Client: A tryptophan sits among phenylalanines and a histidine on my target, a cold shock domain-containing protein from Actinomycetes. How does my nanobody meet that site?

Target: MADGNSTGRIDGVVEWFDAEQGWGALSSVETPGGCFVHFSAIATDGYRALAAGQRVRFVAEHLDFLQDGYSYRAVRVIPSELRGTQASSRNITSE

Starting nanobody: QVQLVESGGGLVQPGGSLRLSCAASGFFFDYFWMNWVRQPPGKGLEWVSDISPDGDSTTYADSVEGRFTIIRDNDKKMVYLQMTSLKTEDTAVYYCARGGGGSISSGTLEGLSYEGQGTQVTVSS

Predicted structure:
């Protein structure tokens, strides 16, 4: 299926996110100028917000014109969790 | 950049009707609540109405409920305010304002960003 303006999954970092307004921006070398992100694109079960500096994987759509100063919009954002928790040797249950 | 252009104001007699329009550009229109606010002569801003991003939820200030209807057209990036049973106290400059991208209406002036030049509505007795 040809989705001509979308990236594959790319790595990035949350530049900023305003939880009250429900949007913010992602940073990636693959989205020059930054990437707009709305909370509805965040693929998580409950808490749909991001924090500045948080690592993410995301799919972006390139736009022919600027929207809020961005040429890219996040279609799906998967927040990354830190690997190797300090409690990994206790009775942990993988999910 | 973000632009909101209001139009459709005018002079109308009490009891009359008027439909205001707001043309939006420069932002992802269908992610945001849209609002009407107004500024009566010599007074501060007063929140009037808002509409959810998908258009399915609307709220109104008590003073206009039952007389005003907010509508949006996401394909055309337009917001409208259909006003009926106008009163002299409805005289004001009316502004379209972008609200938040969240799930919940505030029903207030808090967090609203930016309006255009406004459109004058004058209801003369």
């Amino acid at each position: 299926m040809a989705d001509g303006n979308s990236t594959g999954r790319i790595d990035g970092v949350v530049e900023w996110f305003d939880a009250e307004q429900g949007w913010g921006a992602l940073s990636s070398v693959e989205t020059p100028g930054g990437c707009f992100v709305h909370f509805s694109a965040i693929a998580t079960d409950g808490y749909r917000a991001l924090a500045a500096g948080q690592r993410v994987r995301f799919v972006a759509e390139h736009l022919d014109f600027l929207q809020d100063g961005y040429s890219y919009r996040a279609v799906r954002v998967i927040p990354s969790e830190l690997r190797g928790t300090q409690a990994s040797s206790r009775n942990i249950t993988s999910e | 950049q973000v632009q909101l252009v209001e139009s459709g104001g005018g002079l109308v007699q009490p009891g009359g009707s008027l439909r205001l329009s707001c043309a939006a550009s420069g932002f992802f229109f269908d992610y945001f609540w849209m609002n009407w606010v107004r500024q009566p002569p010599g007074k501060g801003l007063e929140w009037v109405s808002d509409i959810s991003p998908d258009g399915d939820s609307t709220t109104y200030a008590d003073s206009v409920e039952g007389r005003f209807t907010i509508i949006r057209d996401n394909d055309k990036k337009m917001v409208y305010l259909q006003m009926t049973s106008l009163k002299t106290e409805d005289t004001a400059v009316y502004y379209c304002a972008r609200g938040g991208g969240g799930s919940i209406s505030s029903g207030t002036l808090e967090g609203l960003s930016y309006e255009g030049q406004g459109t004058q509505v004058t209801v003369s007795s």

Consultant: The structures and binding outcomes here are all computed, with nothing measured. Numbering runs sequentially along each chain, without an antibody scheme. The binder's CDR1 loop lays F28, Y31 and F32 around target F36, with F32 also reaching the tryptophan, W23. Binder R98 forms a salt bridge with target D68, and the backbone of binder G101 hydrogen-bonds to target Q21 and H38.

Client: The first step changes binder F to E at position 27 and G to P at position 100. F27's backbone bonds to target Q67, while G100 grazes target Q21. Is this predicted to improve on the start?

Consultant: No, it is a large setback, leaving no reliable placement on the target. Proline may restrict the backbone, or the new charge may disturb CDR1, but their effects cannot be separated.

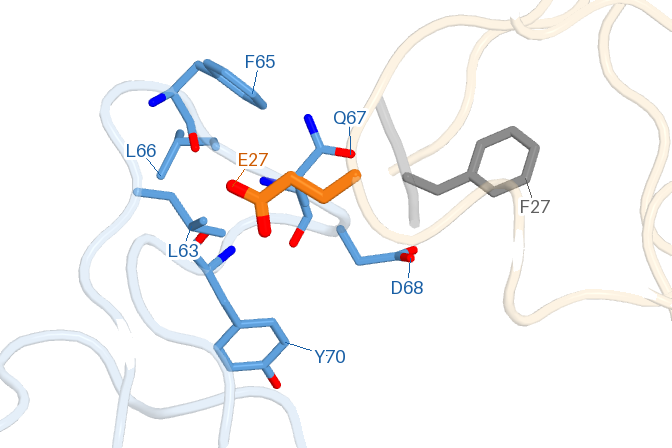
F to E at position 27, overlaid on the earlier pose, with the old side chain gray, the new one orange and target residues including Q67 blue. In every panel, a dashed line is a polar contact in that particular model; some don't hold up in repeat predictions, and the text doesn't count them.

Client: Next come F to Y at position 28, F to H at position 32 and R to N at position 98. The old rings share target F36, and R98 pairs with target D68. Should this count as gaining binding?

Consultant: No, predicted binding falls sharply, and the pose is uncertain. Making both rings more polar while removing a salt bridge plausibly weakens several supports together.

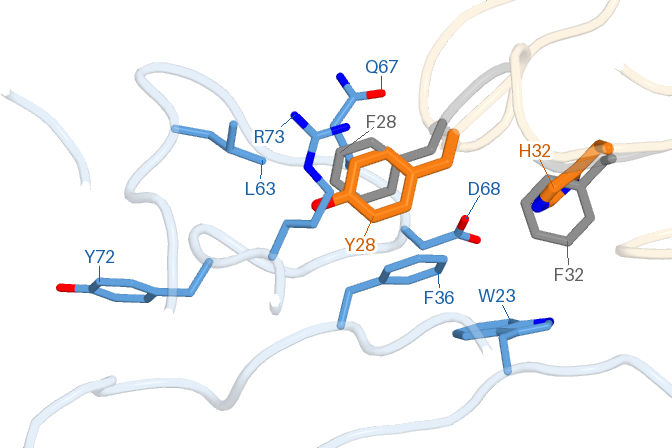
F to Y at position 28 and F to H at position 32, overlaid on the earlier pose near target W23 and F36.

Client: Binder Y31 rests against target F36, H38 and R73. Is binding gained or reduced with Y to F at position 31?

Consultant: Reduced, in the prediction. Only a hydroxyl disappears, and without a dependable pose the contacts cannot explain why that hurts in this background.

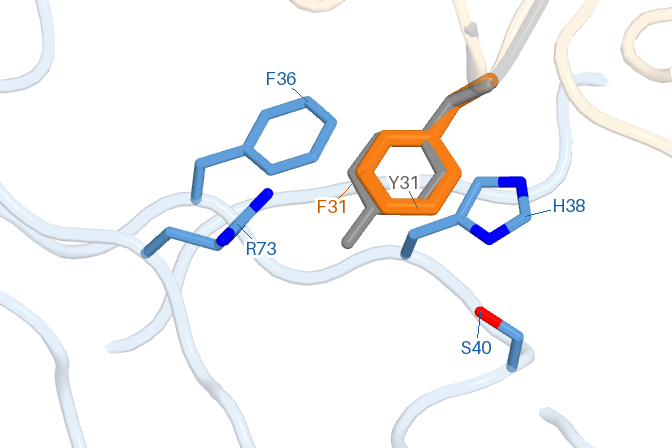
Y to F at position 31, beside target F36, H38 and R73.

Client: Suppose we swap G to R at position 102, where the glycine only brushes target Q21, G22 and F39. Would that be an upgrade?

Consultant: Yes, a predicted upgrade, and it becomes the current lead. R102 hydrogen-bonds to target Y47 and the backbones of A19, Q21 and R48, and lies against G22, F39 and E95. Binder I104 also gains target E20 and Q21, though binder Y31 loses target R73. Arginine probably suits this spot because its long stem covers surface while its tip donates several hydrogen bonds.

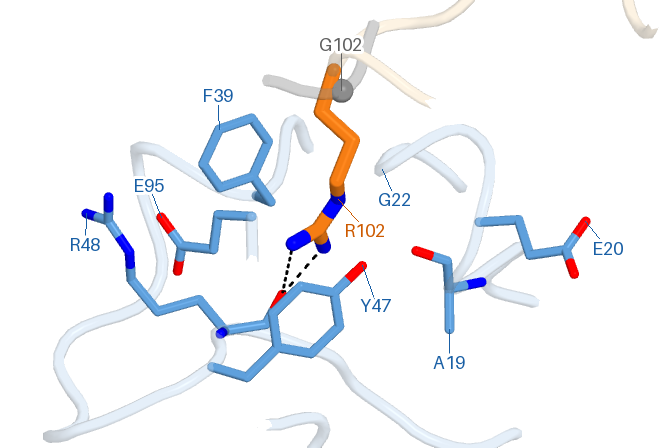
G to R at position 102, among target A19, F39, Y47 and R48.

Client: On that lead, take Y to F at position 31 with G to R at position 100. Y31 touches target F36 and H38, and G100's backbone bonds to target Q21. Is an improvement expected?

Consultant: No, a big step backward. F31 reaches target R73 and R100 forms a salt bridge with target E20, but binder I104 loses target E20 and Q21. The new contacts may not repay the lost ones here.

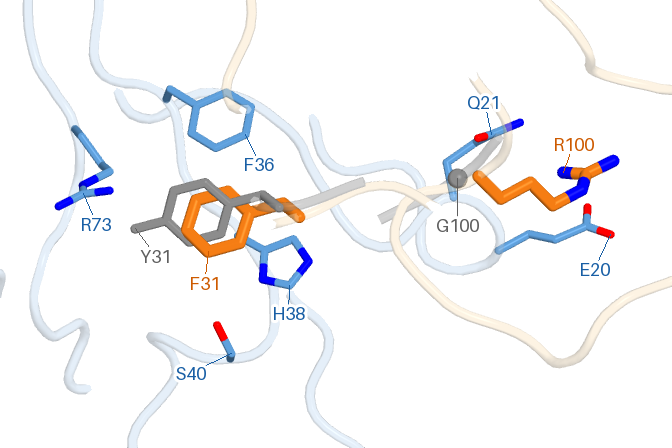
Y to F at position 31 and G to R at position 100, with target E20, Q21, F36 and H38.

Client: Does R to M at position 102, replacing the arginine bonded to target A19, Y47 and R48, count as a gain?

Consultant: No, it loses much of its predicted binding. Methionine still touches target Q21, G22 and F39, but the hydrogen bonds vanish, suggesting that length alone is insufficient.

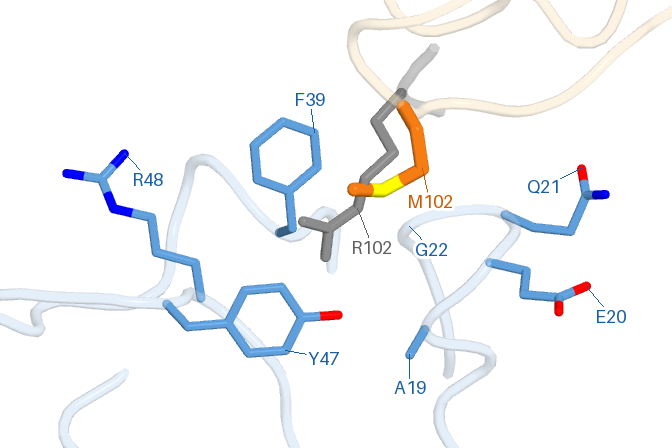
R to M at position 102, near target Q21, G22 and F39.

Client: That arginine also lies against target F39 and Y47. Is binding gained or reduced with R to F at position 102?

Consultant: Greatly reduced, as modelled, with no trustworthy pose. A ring might seem suited to aromatic neighbours, but it is rigid and cannot supply arginine's hydrogen bonds.

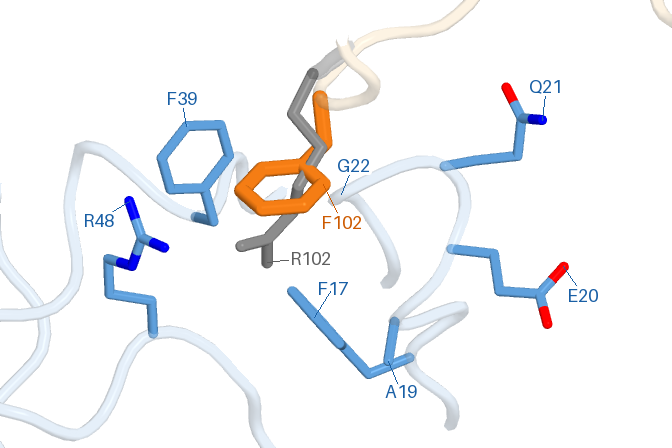
R to F at position 102, near target A19, F39 and R48.

Client: Suppose we combine G to K at position 26 with G to R at position 100. Their backbones bond to target D68 and Q21, respectively. An upgrade?

Consultant: No, a steep predicted downgrade. K26 keeps its backbone bond, R100 touches target Q21, and binder F28 gains target D68. Binder I104 again loses both its partners, which may be a cost of R100 in this setting.

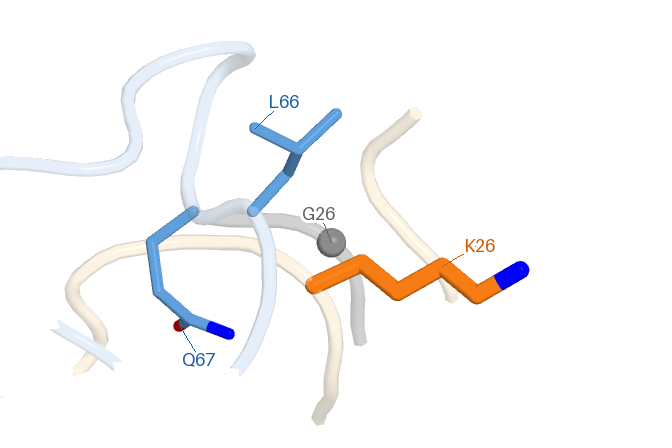
G to K at position 26, beside target L66 and Q67.

Client: Now take G to K at position 26, Y to F at position 31 and P to A at position 53. G26 bonds to target D68, Y31 meets target F36 and H38, and P53, in CDR2, has no consistent contact. Is this predicted to beat the current lead?

Consultant: Yes, it improves, and all three substitutions carry forward. K26 keeps the backbone bond, F31 adds target R73, and binder F28 gains packing and a backbone bond with target D68. A53 makes no lasting contact. The other two substitutions have each appeared in losing variants, so the contacts do not identify what earns the gain.

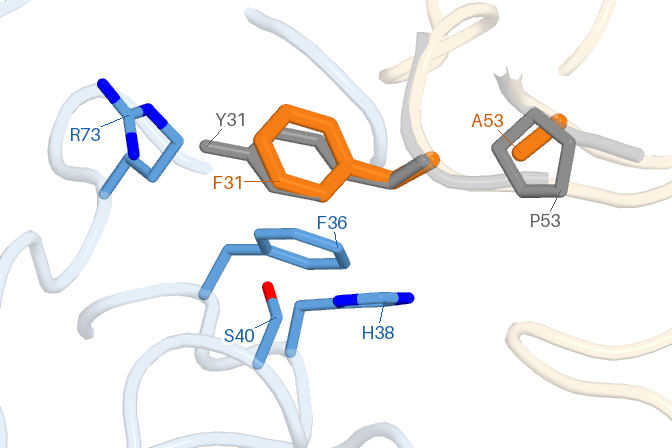
Y to F at position 31 and P to A at position 53, with target F36, H38 and R73.

Client: Consider F to M at position 32, R to F at position 102 and I to F at position 104. F32 touches target W23 and F36, R102's network now includes a salt bridge to target E95, and I104 meets target E20. Does this variant gain binding?

Consultant: No, the computed loss is large, and no convincing pose emerges. Removing R102 could suffice, given the earlier single substitution, so the other two remain hard to judge.

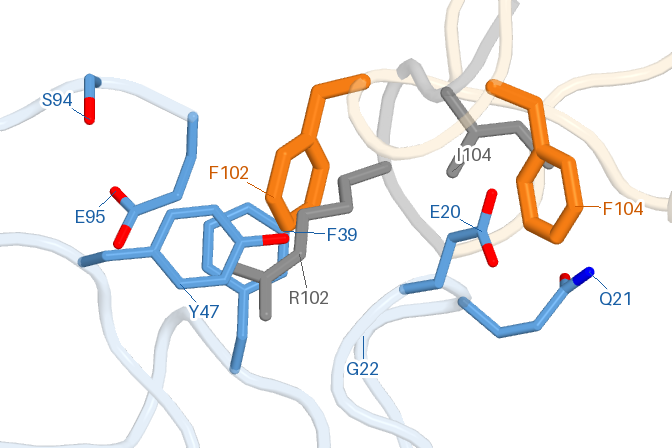
R to F at position 102 and I to F at position 104, overlaid on the earlier pose near target E20, F39 and E95.

Client: Binder F28 contacts target F36, L63, Q67, D68 and R73, while G100 skims target Q21. Is binding gained or reduced with F to L at position 28 and G to D at position 100?

Consultant: Predicted binding is reduced. L28 shifts toward target F65, and D100 touches target Q21. Binder K26 loses its bond to target D68, and binder F31 loses target F36. Placing an acid near target E20 may add repulsion.

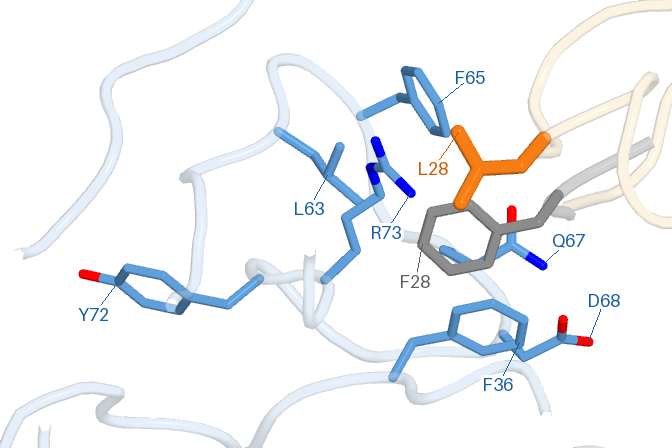
F to L at position 28, among target F36, F65, Q67 and R73.

Client: Suppose those same residues, with those same contacts, instead change F to I at position 28 and G to R at position 100. Would that be an upgrade?

Consultant: Yes, a modelled upgrade, making this the current lead. I28 nestles against target F65 and Q67, with a backbone bond to the latter. R100 forms a salt bridge with target E20 and touches Q21. Binder R102 takes over from I104 in touching target E20, while binder K26 loses its backbone bond. Charge pairing may help, but R100 also appears in two losing variants, so any benefit seems to depend on context.

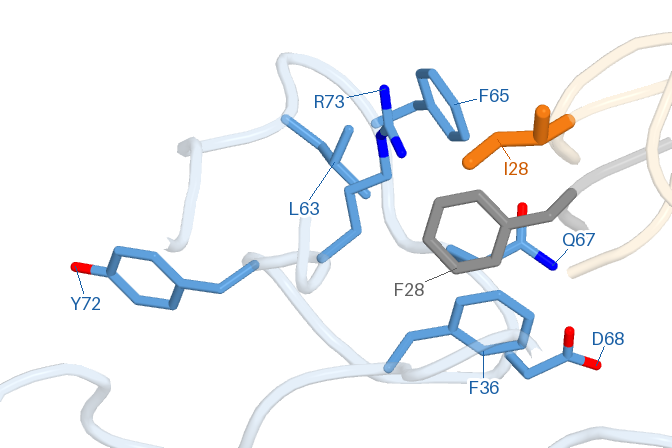
F to I at position 28, beside target F65 and Q67.

Client: Next are K to G at position 26 and R to L at position 102. K26 now hardly reaches target F65 and L66, while R102 holds its network around target Y47. Is an improvement predicted?

Consultant: No, a major setback. G26 remains peripheral, and L102 touches target E20, Q21 and G22 without hydrogen bonds. Binder F32 loses target F36, and binder R100 loses target Q21. Losing arginine's network is the likelier cause.

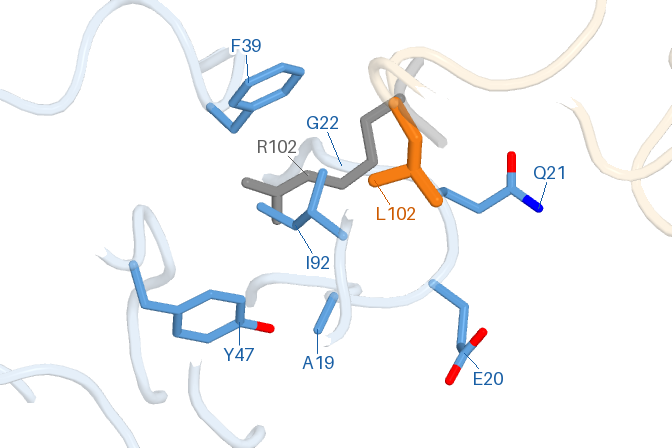
R to L at position 102, near target E20, Q21 and G22.

Client: What about I to N at position 28, F to V at position 32 and G to F at position 101? I28 meets target F65 and Q67, F32 meets target F36, and G101 bonds to target Q21 and H38. Is that a gain?

Consultant: No, expected binding drops steeply, with the placement unresolved. The CDR1 substitutions reduce nonpolar surface, and a ring at 101 may crowd a close backbone approach, but none is tested alone.

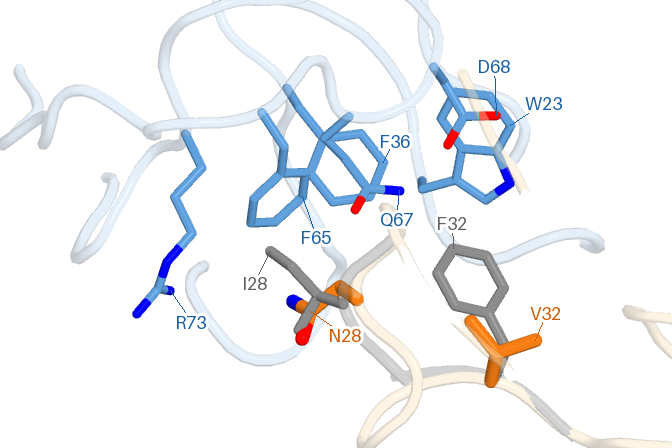
I to N at position 28 and F to V at position 32, overlaid on the earlier pose near target W23, F36 and F65.

Client: Is binding gained or reduced with I to F at position 28 and R to F at position 102? The outgoing residues touch target F65 and Y47, respectively, among others.

Consultant: Much reduced in the prediction, without a credible pose. Earlier leads accommodate F28, so suspicion falls mainly on losing R102.

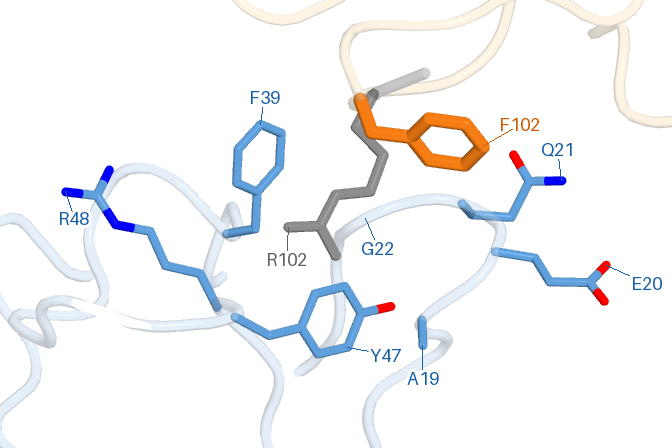
R to F at position 102, with target G22, F39 and Y47.

Client: Suppose we swap F to L at position 27 and I to H at position 28. F27 grazes target F65 and Q67, and I28 sits against both. An upgrade?

Consultant: No, a severe predicted downgrade, with no settled placement. Histidine may be too polar here, or F27 may help shape CDR1; the contacts cannot decide.

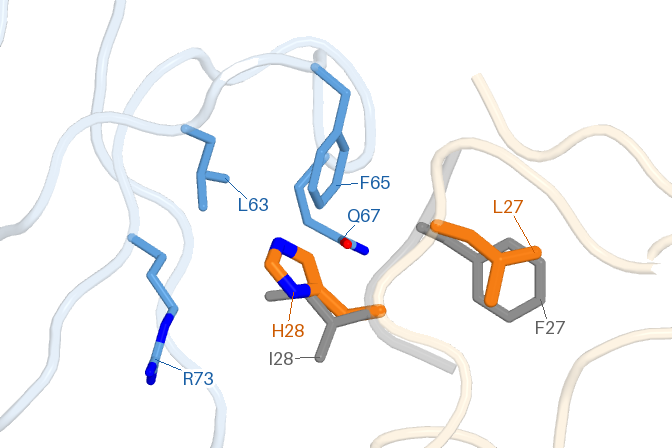
F to L at position 27 and I to H at position 28, overlaid on the earlier pose near target F65 and Q67.

Client: Which design comes out best overall?

Consultant: The current lead, predicted to bind far better than the start. It carries K26, I28, F31, A53, R100 and R102.

Its sequence: QVQLVESGGGLVQPGGSLRLSCAASKFIFDFFWMNWVRQPPGKGLEWVSDISADGDSTTYADSVEGRFTIIRDNDKKMVYLQMTSLKTEDTAVYYCARGRGRSISSGTLEGLSYEGQGTQVTVSS

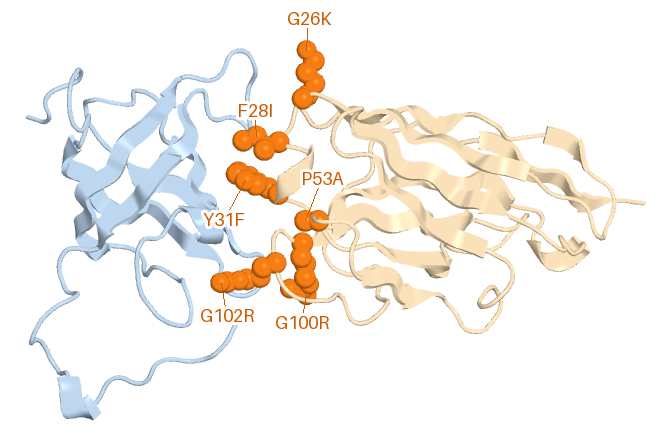
The final complex, with the target pale blue, the binder pale orange and side chains that differ from the start as orange spheres.

Client: So what does this target want from a binder?

Consultant: The predictions most clearly favor arginine at binder position 102, hydrogen-bonding to target A19, Y47 and R48 and pairing with E95. It is the only gain isolated by a single substitution. The favored design also meets target D68 and E20 with R98 and R100, although R100 succeeds only alongside other changes. Beside them, binder G101 brings its backbone close to target Q21 and H38.

In CDR1, the predictions favor nonpolar side chains: I28 against target F65 and Q67, and rings at 31 and 32 around target F36. They disfavor the combinations that make positions 28 or 32 polar, shrink 32, put proline or aspartate at 100, or add bulk at 101, though individual blame is uncertain. Above all, they argue against trading R102 for a hydrophobic side chain.